The Activator of Hsp90 ATPase homologue 1/2-like C-terminal domain-containing protein from Actinomycetota presents a chemically mixed site, where small residues, aromatic rings and carboxylates lie close together. A binder has to cover the nonpolar surface without stranding the polar groups beside it. The starting design was a helical minibinder of 66 residues. All structures and outcomes here are computed predictions, unverified by measurement.

Target: MPRVTKRLGEVLRDGDRVGTRYERILAHPPAKVWRAITESGHLRHWFPADILGERRAGAEIRFRFWPEAVEQASAELTEMEVDLEDPELPGRILAWEPPCLFEFLWDDEHLRFELFAEESGTRLVCTVWFGTPGPHGISGTATGYHVCLDELVDSLDGRPIDMPDPDEVAQLRRRYTEAVGATSV

Starting binder: MERVSEEEAEEIYEILREFLESPGLIGFWFALRMFKWIAEELDFSEEDRERLEEIFREAARRRFRR

Predicted complex (target, then binder):
Amino acid sequence: MPRVTKRLGEVLRDGDRVGTRYERILAHPPAKVWRAITESGHLRHWFPADILGERRAGAEIRFRFWPEAVEQASAELTEMEVDLEDPELPGRILAWEPPCLFEFLWDDEHLRFELFAEESGTRLVCTVWFGTPGPHGISGTATGYHVCLDELVDSLDGRPIDMPDPDEVAQLRRRYTEAVGATSV
Amino acid sequence: MERVSEEEAEEIYEILREFLESPGLIGFWFALRMFKWIAEELDFSEEDRERLEEIFREAARRRFRR
Repeated sequence: MPRVTKRLGEVLRDGDRVGTRYERILAHPPAKVWRAITESGHLRHWFPADILGERRAGAEIRFRFWPEAVEQASAELTEMEVDLEDPELPGRILAWEPPCLFEFLWDDEHLRFELFAEESGTRLVCTVWFGTPGPHGISGTATGYHVCLDELVDSLDGRPIDMPDPDEVAQLRRRYTEAVGATSV
Repeated sequence: MERVSEEEAEEIYEILREFLESPGLIGFWFALRMFKWIAEELDFSEEDRERLEEIFREAARRRFRR
């Protein structure tokens, strides 16, 4: 069973924006962690999409869902008579400072990865600013990133990448719902 | 494969809906992975499967606008 980090990401507010900040302590040097968050071969283990385009601050890039994920989604959606024709999204790199800072926009969300060298590894800090909340708020998205970051850790540690127990996921989501409610006006 | 009760199906729908209706695409991606896992492990009635499929269809239309 994959490990679900028990400590929640910190709920952030900046004006009308809501986000979460996650921390993961990794037993791997920053250069290795950097490859895991920037290279296609590693991204496919934990992030929904590949990143296409020049790796440079200010670059316009594209995000493309992995072909295997599109094929799976197409099978499900085709059976339901929905067509997923263009699985690419525009984005932009805001900061590119190997091996310590990777910041980008994708869809209507803003992600910032910071890597700090530690005595025995890396402290990864991921800050996400969410887009406009739907009727259910941001707890599902916050949970999704939480689990994706746990999958990043598992990938780096050489553990299998498997979907966590649905009950654990549901409990995690309820905790984020509570945390968001506690910080609202 | 265990047959899903009506109450269990409703709980599953609510969880998936909450992910699908969260901002950004991470929720949709995660919901799709959960659906695949659930569909492989649980036995849904034909009616419940149709409800689940409609939830995904509507979410996909909203997010991809096609």

The first step, G24K, was likely a setback. Binder G24, in the loop before helix 2, had only grazed the target's D107, D108 and E109. Lysine might seem a natural partner for those acids, but the variant could not be placed with confidence. The loop may not have accommodated so long a side chain.

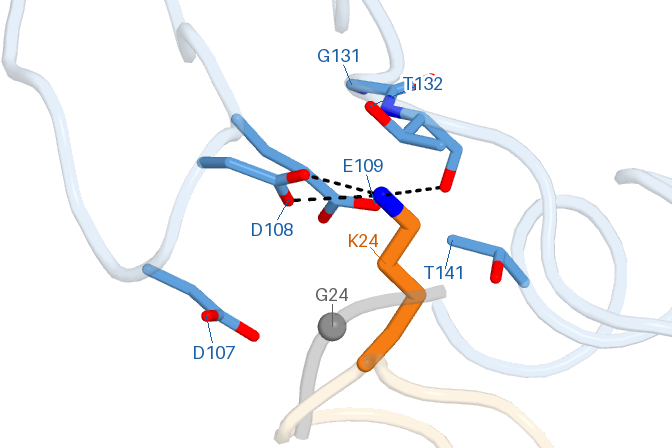
G24K near target D107, D108 and E109, with the old side chain gray, the new one orange and target residues blue. These views use one predicted model apiece and draw its polar contacts as dashes; the description keeps to bonds found in a majority of the models.

Predicted affinity after S22V stood below that of the starting design. In the same loop, the serine had hydrogen-bonded to the backbone of target G140 and rested against G140 and T141. Valine has no hydroxyl to make that bond, a plausible cause, although the pose was again too uncertain to interpret.

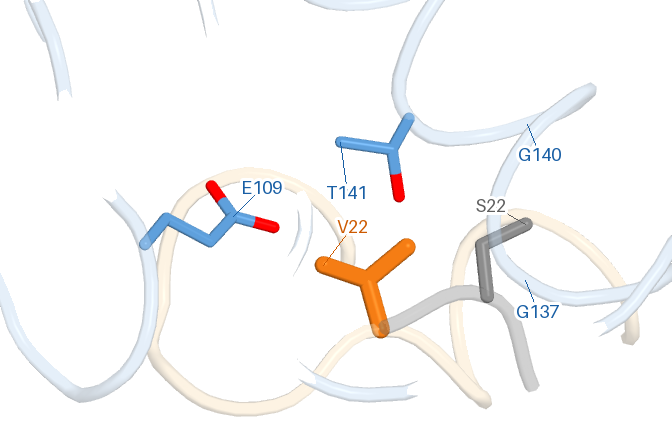
S22V with target E109, G137, G140 and T141.

Against the target, the E18D/G24S/L25P/R63W variant was predicted to perform better, and it became the best design so far. In helix 1, D18 kept the salt bridge to target R173 and added a hydrogen bond to H136. S24 hydrogen-bonded to target E109. P25, at the start of helix 2 where proline is easily accommodated, exchanged the leucine's contact with target F65 for W106, keeping L89 and D107. In helix 3, W63 reached target L89, whereas the arginine had no stable partner. The credit could not be divided among them.

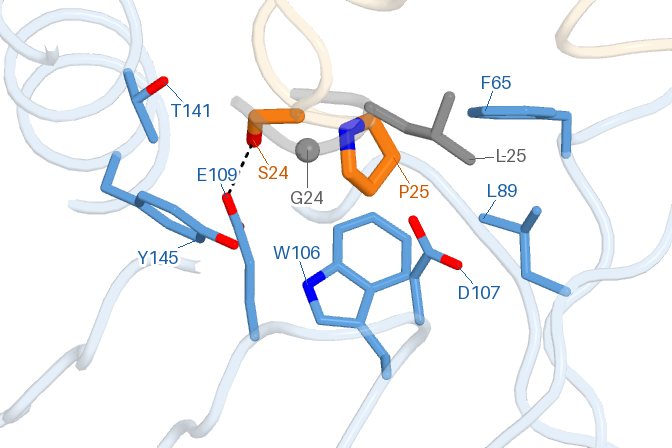
L25P and G24S with target L89, W106, D107, E109 and T141.

With G27A, the binder appeared in the model to bind more tightly, and the alanine was kept. The glycine had made no lasting contact, and the new methyl only brushed target T141. Contacts explained little, so I would suspect that alanine stabilized helix 2.

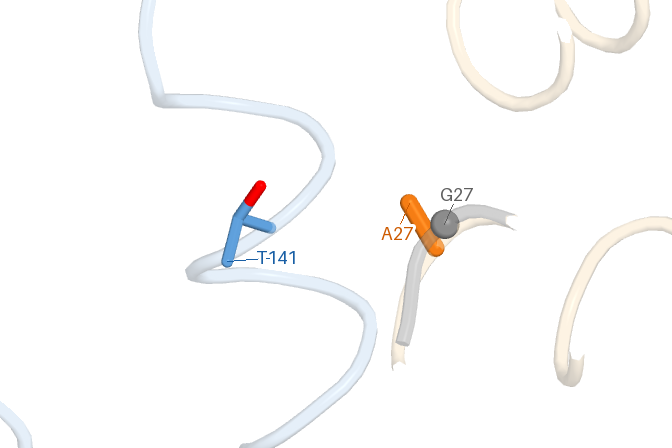
G27A beside target T141.

I15F gave predicted parity and was not retained. In helix 1, the isoleucine had lain against target A170. The ring added V169, but binder F19 lost its own contact with that residue, so one side chain seemed merely to replace another.

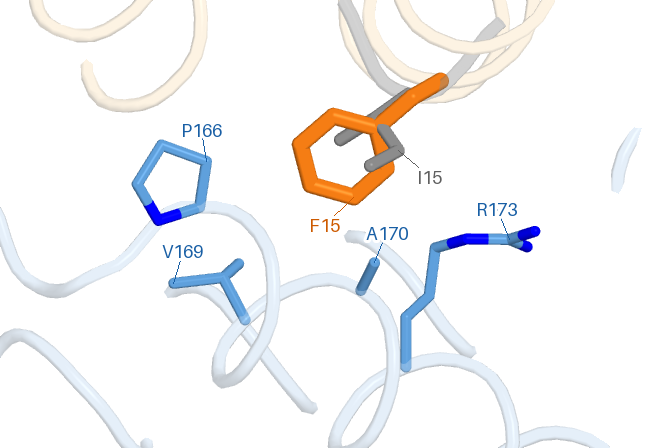
I15F with target P166, V169, A170 and R173.

Introduced into the best design so far, K36N tightened predicted binding and was carried forward. The lysine in helix 2 had simply leaned on target Q72. Asparagine kept that contact, added A73 and hydrogen-bonded to the backbone of A69 and A73. A short amide suits exposed backbone, and it probably helped seat the helix, since binder L32 and F35 also gained contacts.

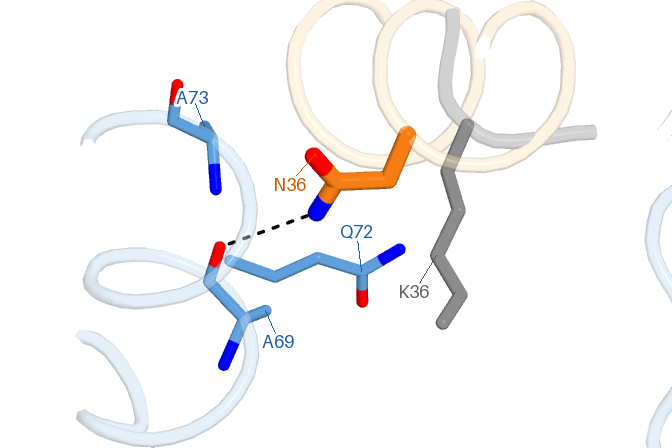
K36N with target A69, Q72 and A73.

P25M/F35W/N36T/A60R was likely a change for the worse. M25 traded target D107 for F65. W35 hydrogen-bonded to target E76 but gave up the phenylalanine's packing on A73 and L77, while R60, in place of a barely engaged alanine, reached both and bonded to the A73 backbone. T36 lost all the asparagine's contacts. The new hydrogen bonds apparently did not cover the combined losses.

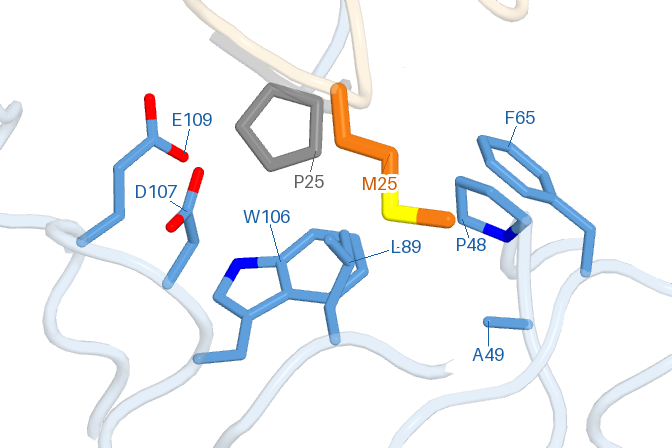
P25M with target F65, L89, W106 and D107.

Modelled affinity after F19Y/F28Y/W29Q/F30H stood far below that of the best design so far. Y19 lost target V169 and R173, while Y28 stayed on F65. Q29 kept only target P48 from the tryptophan's pocket of P48, F65, W66 and A69. H30 left target M163, P164 and V169 for G144 and V147, bonding to the G144 backbone. Making this aromatic face more polar probably cost nonpolar burial, though no single substitution could be blamed.

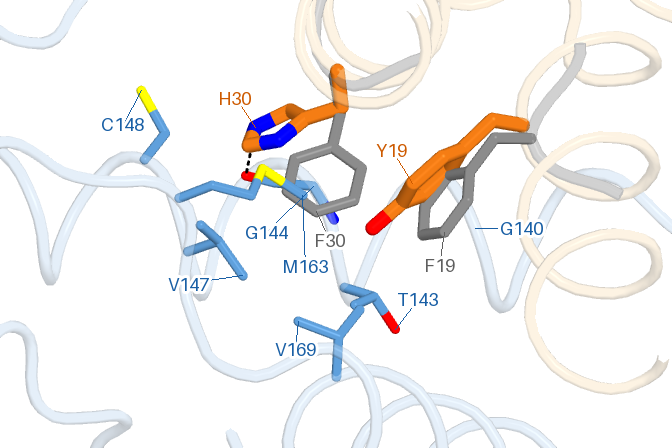
F19Y and F30H with target G140, T143, G144, V147, M163 and V169.

The S24N/R33Y variant was predicted to perform far worse against the target. N24 still hydrogen-bonded to target E109 but no longer touched T141. In helix 2, Y33 forfeited the arginine's salt bridge to target E151 and scarcely reached A69. The pose also shifted. The missing ion pair was a reasonable suspect, but the loop substitution could have contributed too.

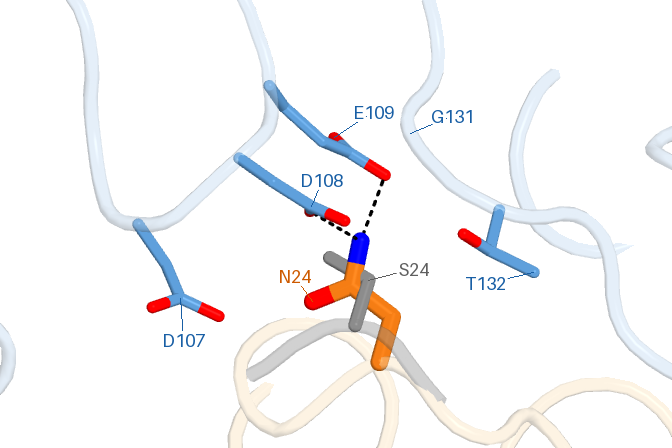
S24N near target D107, D108 and E109, with the old binder laid onto the new pose.

With P25E, the model suggested much weaker binding. The proline had nestled against target L89, W106 and D107. Glutamate kept only the L89 packing and put its charge near D107, so repulsion probably compounded the loss of nonpolar contact.

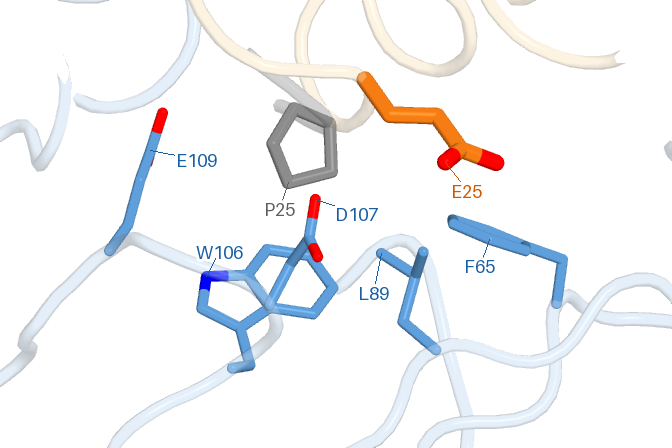
P25E with target L89, W106 and D107.

F56K brought a predicted loss of affinity. From helix 3, the ring had covered target A73 and L77, whereas lysine only skimmed Q72. A flexible, charged side chain was presumably a poor cover for that hydrophobic patch. Binder W29 also slipped away from target W66 and A69.

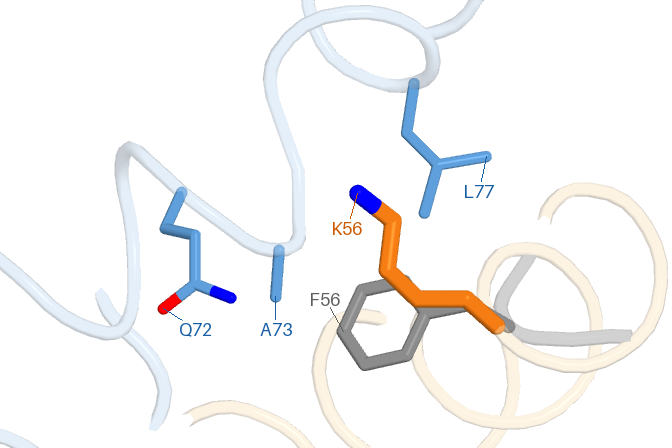
F56K with target Q72, A73 and L77.

Made alone in the best design so far, P25M loosened predicted binding. Methionine again touched target F65, L89 and W106 in place of the proline's L89, W106 and D107, while binder I26 lost T141 and W29 lost W66. Since neither glutamate nor methionine matched proline, its compact, rigid ring probably mattered beyond simple hydrophobicity.

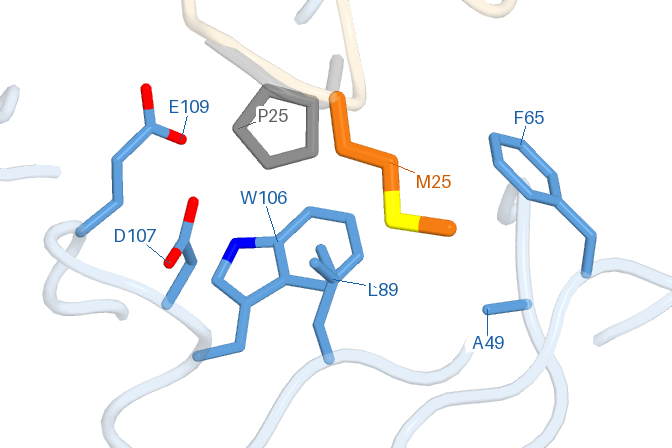
P25M with target F65, L89, W106, D107 and E109.

F30W/L32Y/F35Y/E53D was likely a step backward. W30 added target G144 and V147 but lost V169, and Y32 kept A69 but lost V70. Y35 exchanged packing on target A73, E76 and L77 for a hydrogen bond to E76. In helix 3, D53 left target L77 for M80 and came near the like charge of E76. Poorer packing and repulsion could both have contributed.

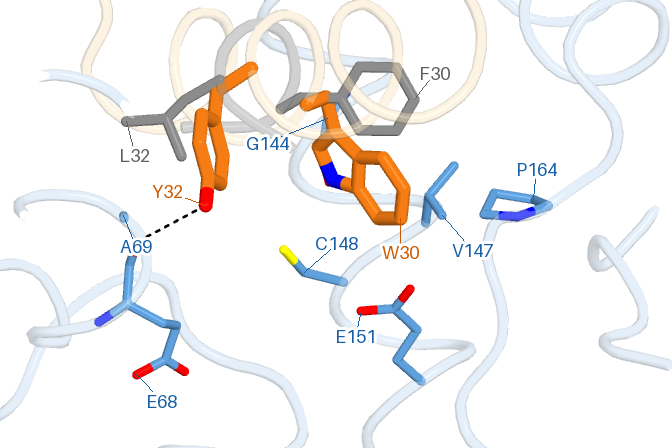
F30W and L32Y with target A69, G144, V147 and P164.

Predicted affinity after L32M stood level with that of the best design so far, and leucine stayed. Methionine retained target A69 and V70 and added A73. Either aliphatic side chain seemed adequate for this patch.

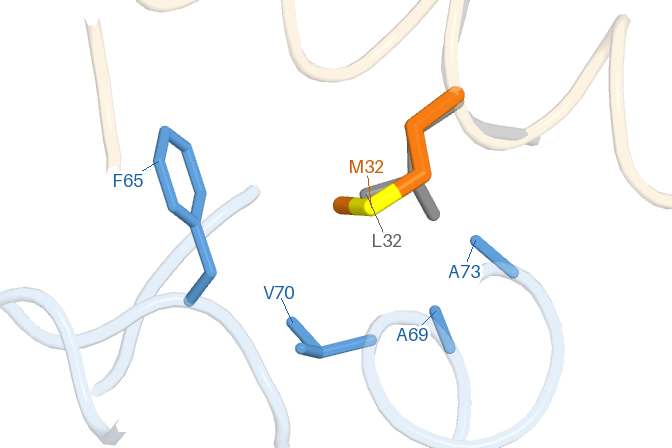
L32M with target A69, V70 and A73.

The E8K/I26M variant performed better against the target in the model and was adopted. In helix 1, E8 had lacked a steady partner, whereas K8 formed a salt bridge with target D167. In helix 2, M26 kept the isoleucine's contacts with target P48, T141, G144, Y145 and C148, losing W106, and binder S24 gained a hydrogen bond to T141. The ion pair, the repacking or both might account for the gain.

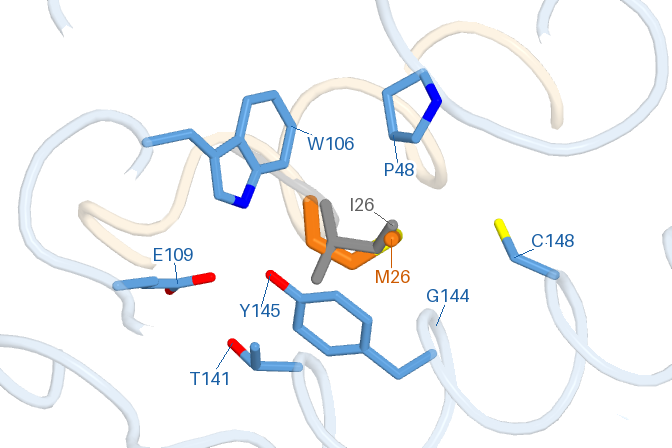
I26M with target P48, W106, T141, G144, Y145 and C148.

With E11I/W37Y, the binder appeared to bind about as tightly in the prediction, and neither substitution was kept. I11 removed a negative charge near target D167 but made only glancing contacts. Y37, in helix 2, held target M163 and P166 but lost D165. The effects may have been small, or may have cancelled.

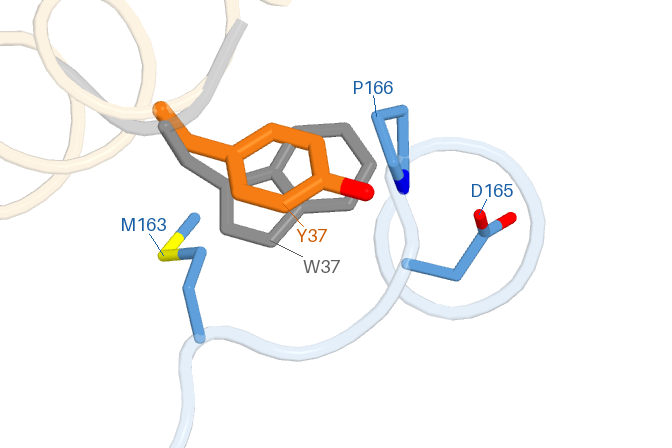
W37Y with target M163, D165 and P166.

The best design overall carried E8K/E18D/G24S/L25P/I26M/G27A/K36N/R63W. It was predicted to be far better than the start, with a confidently modelled interface.

Final binder: MERVSEEKAEEIYEILRDFLESPSPMAFWFALRMFNWIAEELDFSEEDRERLEEIFREAARRWFRR

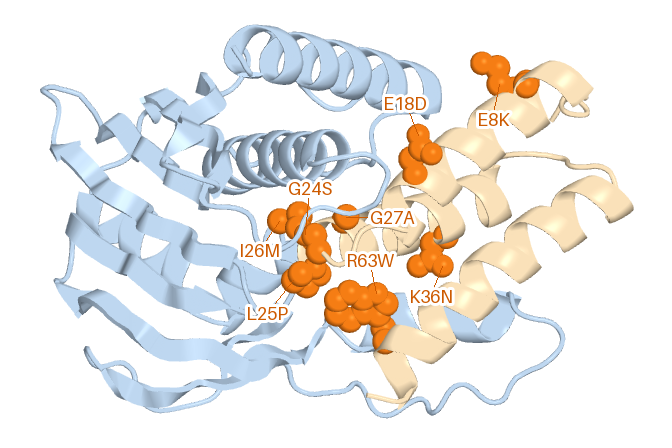
The final complex, with the target pale blue, the binder pale orange and side chains that differ from the start as orange spheres.

The predictions favored a nonpolar core centred on binder helix 2. Proline at 25 sat against target L89 and W106, an aliphatic residue at 26 against G144, Y145 and C148, and leucine or methionine at 32 against A69 and V70, with alanine preferred to glycine at 27. Binder F56 covered target A73 and L77. The aromatics F19, W29, F30 and F35 also carried the interface, although they were only changed in groups.

Around that core, the predictions favored serine at binder position 22 and asparagine at 36, probably for their fit against target backbone. With less isolated evidence, they also supported K8 facing target D167, D18 facing H136 and R173, S24 facing E109 and T141, and R33 facing E151. They disfavored lysine at binder positions 24 and 56, acid or a long side chain at 25, and combinations that traded nonpolar packing for polar groups.